Student: The binder covers a positively charged helix, a nearby strand and a tyrosine-bearing loop on a RusA family crossover junction endodeoxyribonuclease from Bacteroidota.

The target: MLTETIYGVIPSKSNSYTVGRVNGHPCIVKSNEMKRYERSFIKQCTIYKNRNISTPFRLIVDVYYPDSTHDLDNSLKGLLDNLQYCGAISNDNLCVEIVARRHYDRYEPRVQFCIEELNEQKQLFY

The starting 79-residue minibinder: SKEELIDFLDDGNLNLKKTYWTSAVKAYYDAEEKLRIGGGFSEKELAEARRIVKLFKKFEKAYRKIDKIFDEMLDILEN

In silico complex, binder last:
């Protein structure tokens, strides 16, 4: 299995959306922080980009936070969203298992992951 | 176009991170580990490690200012 490393911190829910204006009306839009992370993710993701994984898969993840204020569950959702956005997976609902660990790295926040396709394991589930 | 300038700034920001920041952090973590262990390293090696830690703190301050300036440029272009 090949491991992808994406540097940066996935924005928290509170930092992912903000109030903006569309045609003069207030509405909820992606924050600049979220948009910047998404663009950075696409530039950094080279191993899995455009793989269009369309089988059930397992996601194995190590998330490195710069401090203790970050939520692992938000990072997992953000990761799956970006994997779909960059064409690594066709749909996040094909994710049947996530194995995730939380780490600390003050100066190099990042996510490290690999995707394991489970074609043979279909027959091993109930 | 603004989209081209944003793309150049994104590339520049990523290159700064992958070339300058990451290598400085690696040097810092190596130096900090030597200082934490202590034993098995010469006094010369420990003195070098202390100097690297001090220089990294100066580098961090400079890097954060550059990073903030890139964010400000992006703020202008994205609005």
């Amino acid at each position: 299995m090949l491991t992808e490393t994406i540097y940066g911190v996935i924005p928290s829910k509170s930092n992912s959306y903000t109030v903006g204006r569309v045609n003069g009306h207030p509405c909820i839009v992606k924050s600049n922080e979220m948009k910047r992370y998404e663009r950075s993710f696409i530039k950094q993701c080279t191993i899995y980009k455009n793989r269009n994984i369309s089988t059930p898969f397992r996601l194995i993840v190590d998330v490195y936070y710069p401090d203790s204020t970050h939520d692992l569950d938000n990072s997992l959702k953000g990761l799956l969203d970006n994997l779909q956005y960059c064409g690594a997976i066709s749909n996040d609902n094909l994710c049947v298992e996530i194995v995730a660990r939380r780490h600390y790295d003050r100066y190099e926040p990042r996510v490290q992951f690999c995707i394991e396709e489970l074609n043979e394991q279909k027959q091993l589930f109930y | 176009s603004k989209e081209e300038l944003i793309d150049f700034l994104d590339d520049g920001n990523l290159n700064l991170k992958k070339t300058y920041w990451t290598s400085a952090v690696k040097a810092y973590y190596d130096a900090e580990e030597k200082l934490r262990i202590g034993g098995g390293f010469s006094e010369k090696e420990l003195a070098e490690a202390r100097r690297i830690v001090k220089l990294f703190k100066k580098f961090e301050k400079a890097y954060r200012k550059i990073d903030k300036i890139f964010d400000e440029m992006l703020d202008i272009l994205e609005n």

How do they meet?

Tutor: All structures and outcomes here are computed, not measured. Acidic residues on both binder helices face target Arg36, Arg39 and Lys43, while the binder's aromatic rings surround target Tyr107.

Student: The first trial changes binder tyrosine 28 to phenylalanine, where the ring rests on target Tyr107. Gain, loss or no change?

Tutor: A predicted loss. Phenylalanine still meets Tyr107, but binder Trp21 stops packing there and binder Thr22 loses its hydrogen bond to target Glu108, suggesting a less snug fit around the loop.

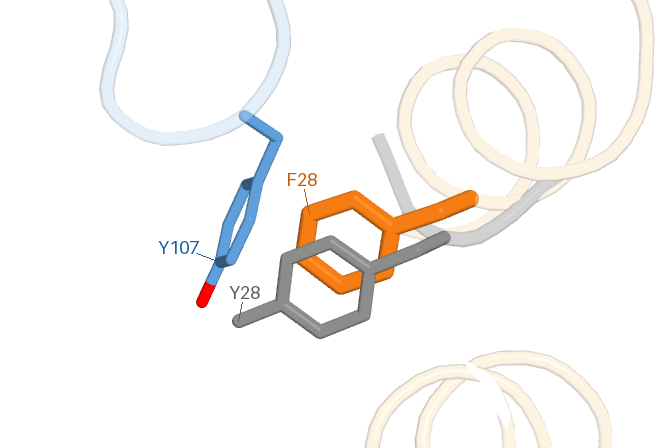
Tyrosine 28 to phenylalanine beside target Tyr107, with the old side chain gray, the new one orange and target residues blue. Throughout, dashed lines are the polar contacts of just the one model drawn; a bond that most other predictions lack is treated as absent in the text.

Student: Next come aspartate 7 to methionine and lysine 18 to glutamine. The aspartate pairs with target Lys43; the lysine grazes target Gln44. Is this variant worse than the start?

Tutor: Yes, it is predicted to be worse. Methionine only brushes Lys43, and glutamine has no lasting contact. The missing salt bridge may be responsible, though neither substitution is isolated.

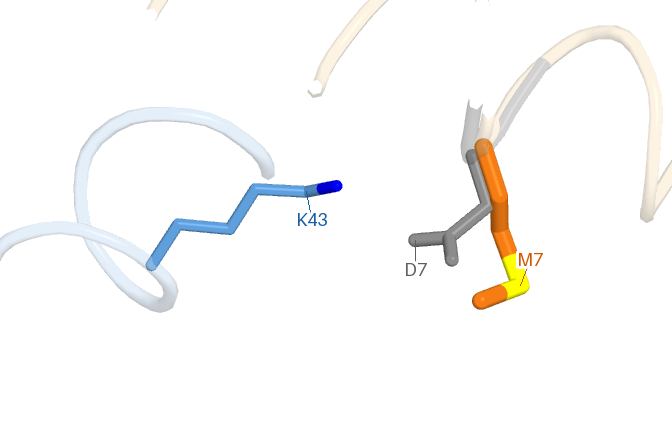
Aspartate 7 to methionine, beside target Lys43.

Student: Take isoleucine 6 to aspartate, glutamate 60 to isoleucine and aspartate 71 to tryptophan. The originals touch target Arg39, Tyr107 and Arg36, respectively. True or false: the binder no longer binds as well.

Tutor: True, predicted binding is far weaker. No reliable bound arrangement emerges, so new contacts are unknown. Removing packing, a hydrogen bond and a salt bridge together may be too much.

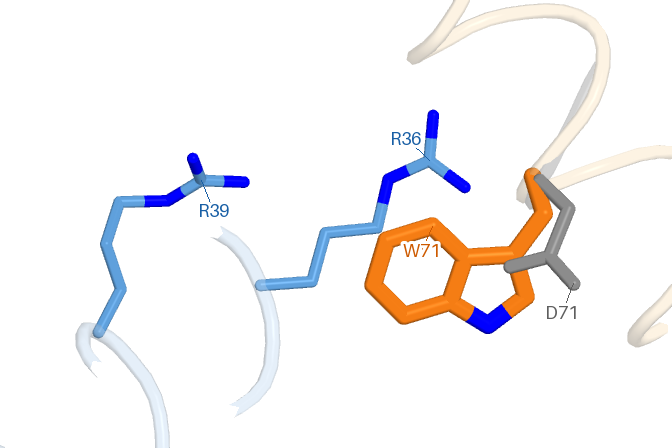
Aspartate 71 to tryptophan, overlaid on the earlier design's pose near target Arg36 and Arg39.

Student: Which way does affinity shift with aspartate 7 to glutamate, tyrosine 28 to serine and glutamate 60 to aspartate? The first position pairs with target Lys43; the others touch target Tyr107.

Tutor: Downward; predicted affinity drops sharply, and the binder's placement becomes uncertain. Shorter side chains at 28 and 60 might leave Tyr107 poorly enclosed.

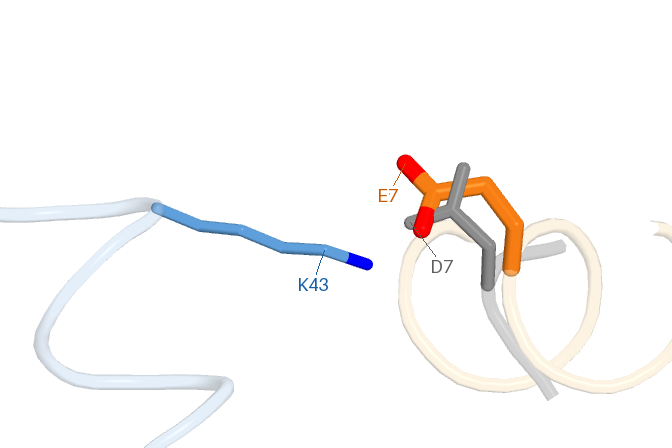
Aspartate 7 to glutamate, near target Lys43.

Student: Is binding diminished by aspartate 10 to glutamate with threonine 22 to valine? The aspartate contacts target Arg39 and Lys43; the threonine hydrogen-bonds to target Glu108.

Tutor: No, predicted binding is about the same, so the starting design stays. Glutamate keeps the Arg39 salt bridge, while valine trades Glu108 for packing against target Tyr7, perhaps an even exchange.

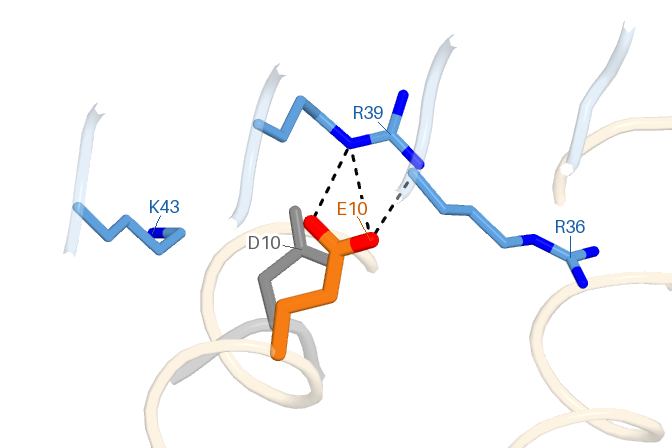
Aspartate 10 to glutamate, among target Arg36, Arg39 and Lys43.

Student: Could tyrosine 29 to lysine give a tighter hold? The tyrosine packs against and hydrogen-bonds with target Asp105 and Tyr107.

Tutor: Yes, a tighter predicted hold, making this the best design so far. Lysine forms salt bridges with target Asp105 and Glu108, and binder Glu60 gains one with target Arg106. A positive charge apparently suits this acidic part of the loop.

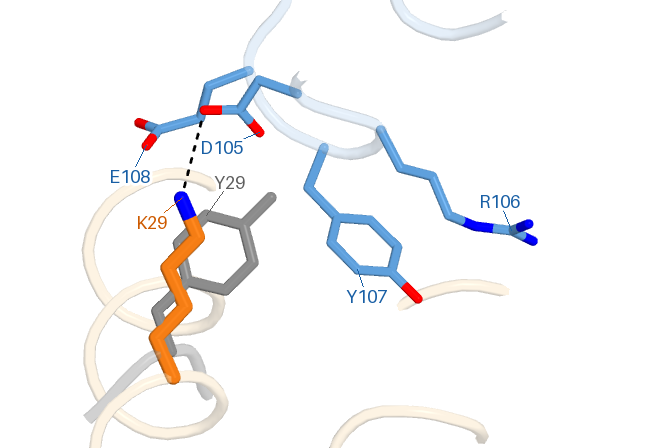
Tyrosine 29 to lysine, with target Asp105, Arg106, Tyr107 and Glu108.

Student: On that design come valine 25 to threonine, lysine 54 to glutamate and aspartate 71 to glutamate. The valine touches target Tyr107 and Glu108, the lysine has no regular partner, and the aspartate pairs with target Arg36. Gain, loss or no change?

Tutor: A computed loss. Threonine keeps the packing and adds a hydrogen bond to Glu108, position 54 stays unengaged, and the Arg36 bridge survives. The contacts don't explain the decline.

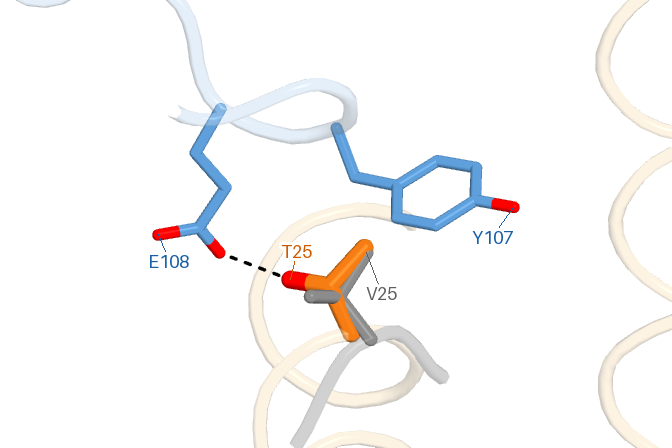
Valine 25 to threonine, beside target Tyr107 and Glu108.

Student: Leucine 14 to asparagine replaces a side chain lying against target Gln44. Is that worse than the best design so far?

Tutor: Yes, far worse in the prediction, with no dependable placement. Leucine probably supplies nonpolar packing that the polar asparagine cannot.

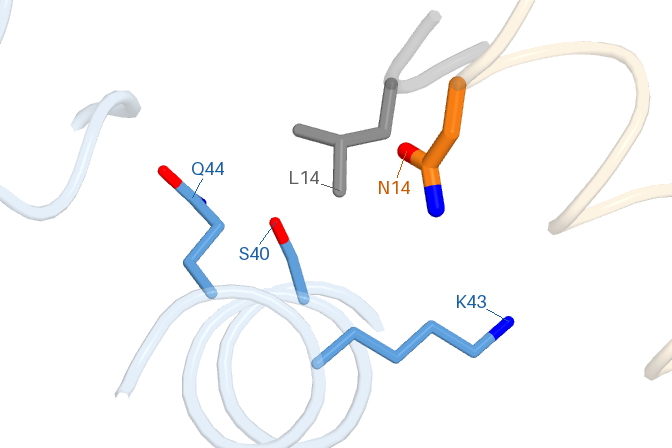
Leucine 14 to asparagine, near target Ser40, Lys43 and Gln44.

Student: Now leucine 14 to glutamate joins valine 25 to tyrosine, changing the residues against target Gln44 and against target Tyr107 and Glu108. True or false: binding suffers.

Tutor: True, it is expected to suffer greatly, and the modelled complex is too uncertain to read. A charge at 14, crowding at 25, or both could be responsible.

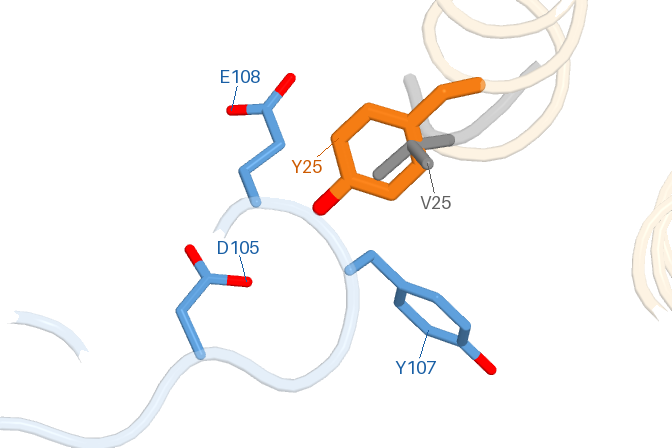
Valine 25 to tyrosine, with target Asp105, Tyr107 and Glu108.

Student: Predict the direction for lysine 29 to serine with aspartate 71 to glycine. The lysine bridges target Asp105 and Glu108, the aspartate target Arg36.

Tutor: Downward; computed affinity falls steeply. Serine makes no sustained contact, and glycine offers Arg36 only a backbone hydrogen bond. Losing charge pairs in both regions probably matters, and glycine may also loosen the helix.

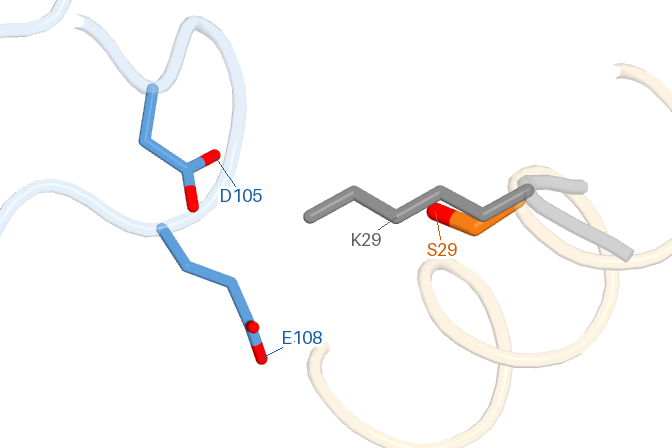
Lysine 29 to serine, near target Asp105 and Glu108.

Student: Is binding diminished with aspartate 10 to threonine and serine 23 to proline? The aspartate pairs with target Arg39 and touches target Lys43; the serine has no steady partner.

Tutor: No, predicted binding is enhanced, and both substitutions carry forward. Threonine packs against Arg39, and binder Asp11 and Leu14 settle against Lys43, although the salt bridges from binder Lys29 to target Glu108 and binder Glu78 to target Arg36 lapse. Proline stays off the interface. Closer packing may help, but neither substitution can be credited alone.

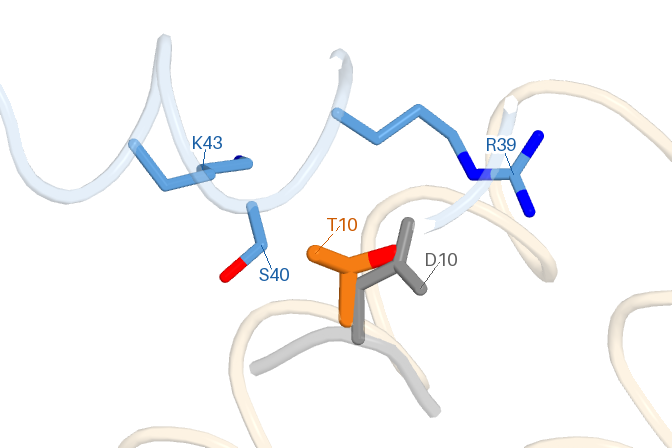
Aspartate 10 to threonine, with target Arg39, Ser40 and Lys43.

Student: Could tyrosine 28 to leucine, replacing a ring against target Tyr107, tighten the hold?

Tutor: No, the modelled hold stays similar, and tyrosine is kept. Leucine also packs there, so neither ring nor hydroxyl seems essential in this design. Why phenylalanine fares worse in the starting design remains unclear.

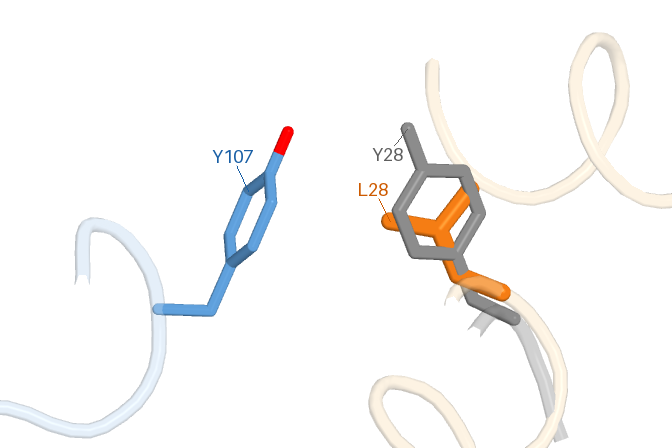
Tyrosine 28 to leucine, beside target Tyr107.

Student: Next are glycine 12 to alanine, leucine 46 to lysine and glutamate 78 to aspartate. Only the glutamate engages the target, at Lys35 and Arg39. Gain, loss or no change?

Tutor: Essentially no predicted change, so this variant is set aside. Aspartate keeps the Arg39 salt bridge and adds one to Lys35, suggesting that a shorter acid still reaches.

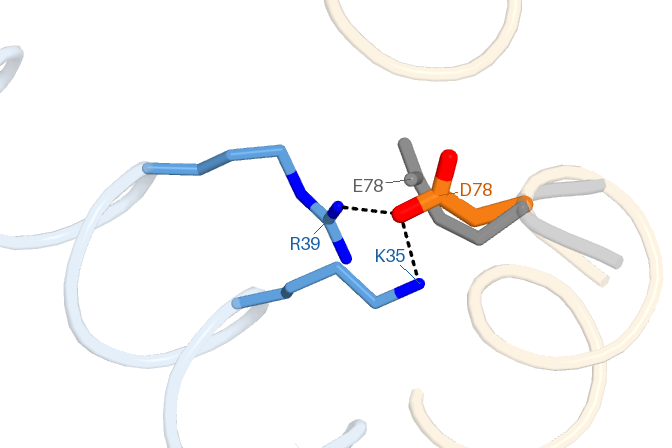
Glutamate 78 to aspartate, near target Lys35 and Arg39.

Student: Consider glutamate 60 to glutamine, glutamate 78 to valine and asparagine 79 to leucine. The glutamates pair with target Arg106 and Arg39, respectively; the asparagine skims target Asn32. Is this variant worse?

Tutor: Yes, it is computed to be worse. Glutamine merely grazes target Tyr107, valine hardly reaches target Lys35 and Arg39, and leucine finds no partner. Neutralizing acids that face arginines is a plausible cause.

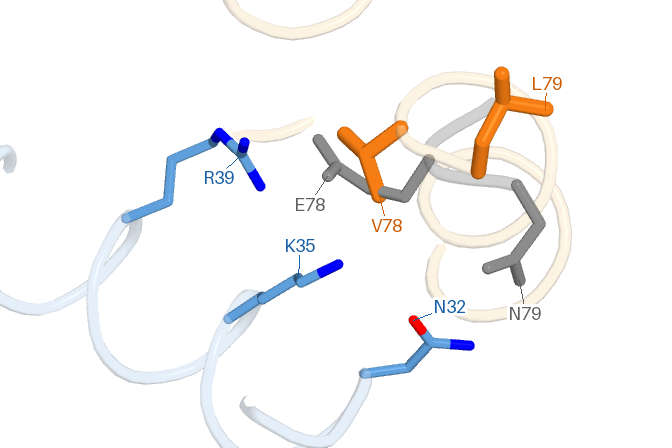
Glutamate 78 to valine and asparagine 79 to leucine, with target Asn32, Lys35 and Arg39.

Student: Leucine 14 to glycine alters a residue now resting on target Lys43 and Gln44. True or false: it no longer binds as well as the best design so far.

Tutor: True, predicted binding is much poorer, without a trustworthy bound structure. As with asparagine and glutamate, the likely problem is losing leucine's nonpolar bulk.

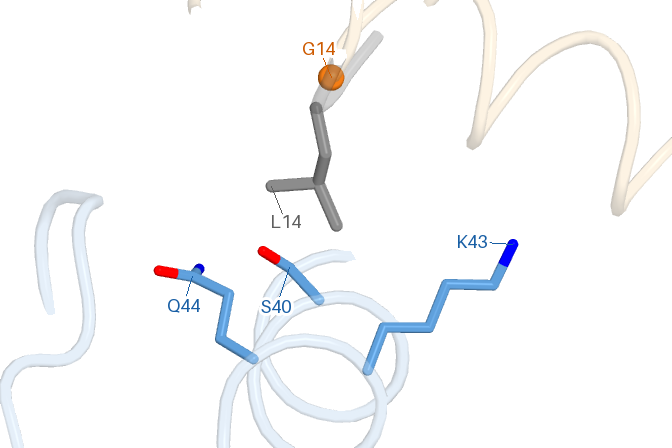
Leucine 14 to glycine, near target Ser40, Lys43 and Gln44.

Student: Where does affinity go with phenylalanine 56 to histidine, arginine 64 to alanine and asparagine 79 to leucine? The phenylalanine presses on target Tyr107, the arginine lies near the likewise positive target Arg106, and the asparagine brushes target Asn32.

Tutor: Far downward, by prediction. Histidine scarcely meets Tyr107, binder Glu60 stops packing there, and neither alanine nor leucine engages the target. A looser enclosure of Tyr107 may outweigh any relief of charge repulsion.

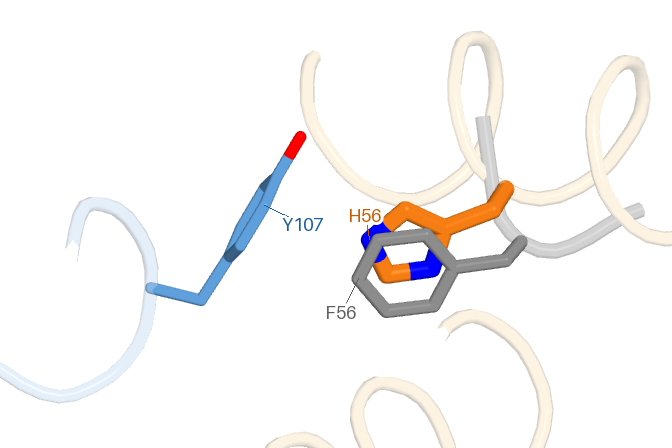
Phenylalanine 56 to histidine, beside target Tyr107.

Student: Is binding diminished by glycine 12 to alanine, asparagine 13 to glutamine and glutamate 78 to aspartate? Only the glutamate has steady contacts, with target Lys35 and Arg39.

Tutor: No, modelled binding is enhanced, and all three are kept. Aspartate retains both partners, and binder Arg64 gains a hydrogen bond to target Arg106's backbone. Compared with the similar earlier trial, this one has glutamine at 13 and retains leucine at 46. Positions 12 and 13 remain off the interface, so the benefit may be indirect.

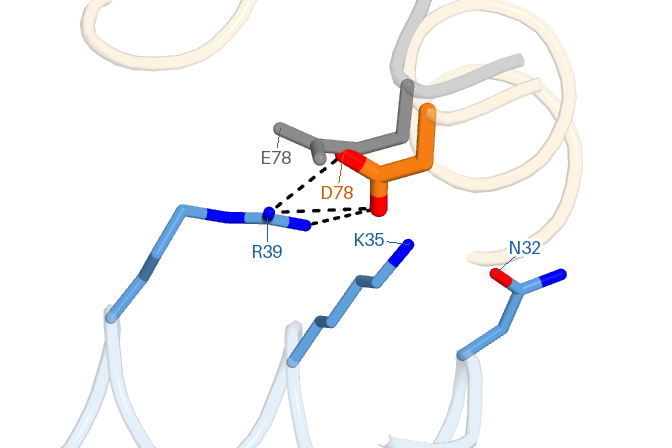
Glutamate 78 to aspartate, with target Asn32, Lys35 and Arg39.

Student: Could aspartate 7 to glutamate, threonine 10 to aspartate and tryptophan 21 to arginine tighten the hold? On the target, the aspartate pairs with Lys43, the threonine touches Arg39 and Lys43, and the tryptophan contacts Tyr107 and Glu108.

Tutor: No, the predicted hold is looser. The new residues form salt bridges with Lys43, Arg39 and Glu108, respectively, but binder Lys57, Glu60 and Arg64 lose polar contacts with target Arg106 and Tyr107. Those losses along the second helix may outweigh the new pairings.

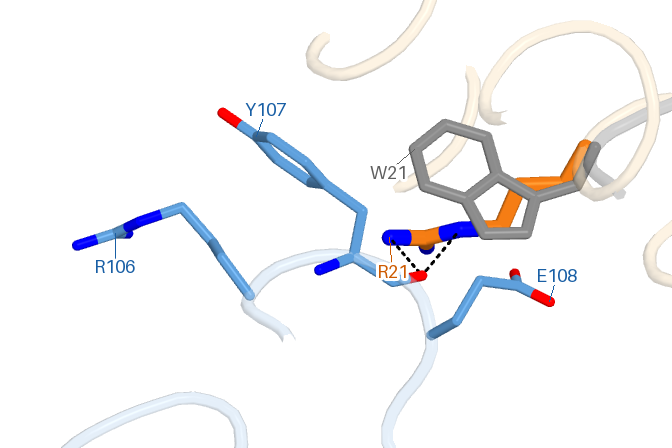
Tryptophan 21 to arginine, near target Arg106, Tyr107 and Glu108.

Student: Which design is best overall?

Tutor: The one carrying Thr10, Ala12, Gln13, Pro23, Lys29 and Asp78. It has a confidently modelled interface and is predicted to bind far better than the start.

Its sequence: SKEELIDFLTDAQLNLKKTYWTPAVKAYKDAEEKLRIGGGFSEKELAEARRIVKLFKKFEKAYRKIDKIFDEMLDILDN

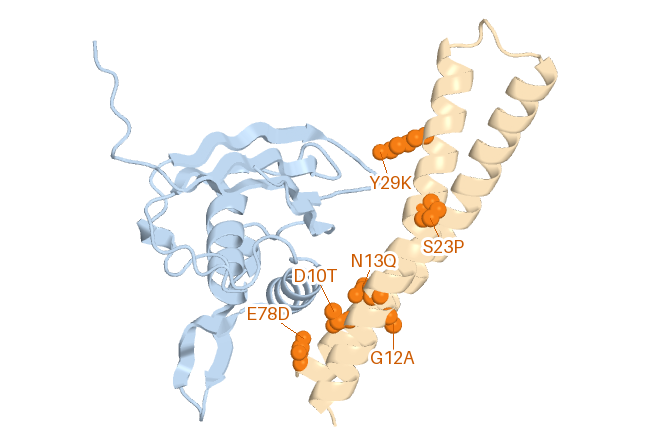
The whole final complex, with the target pale blue, the binder pale orange and side chains that differ from the start as orange spheres.

Student: What does this target want from a binder?

Tutor: Along the target's basic helix, the predictions favor acids: binder Asp7 and Asp11 facing target Lys43, binder Asp71 and Asp75 facing target Arg36, and an acid at 78 facing target Arg39. Binder position 10 needs no charge, while 14 calls for leucine's nonpolar bulk.

At the loop, they favor binder Lys29 beside target Asp105 and binder Glu60 beside target Arg106, with binder Trp21, Val25, Phe56 and tyrosine or leucine at 28 enclosing target Tyr107.

They argue against polar or tiny residues at 14 and phenylalanine at 28. Stripping the paired charges or loosening the packing around Tyr107 also looks unfavorable, though that evidence comes mostly from combined substitutions.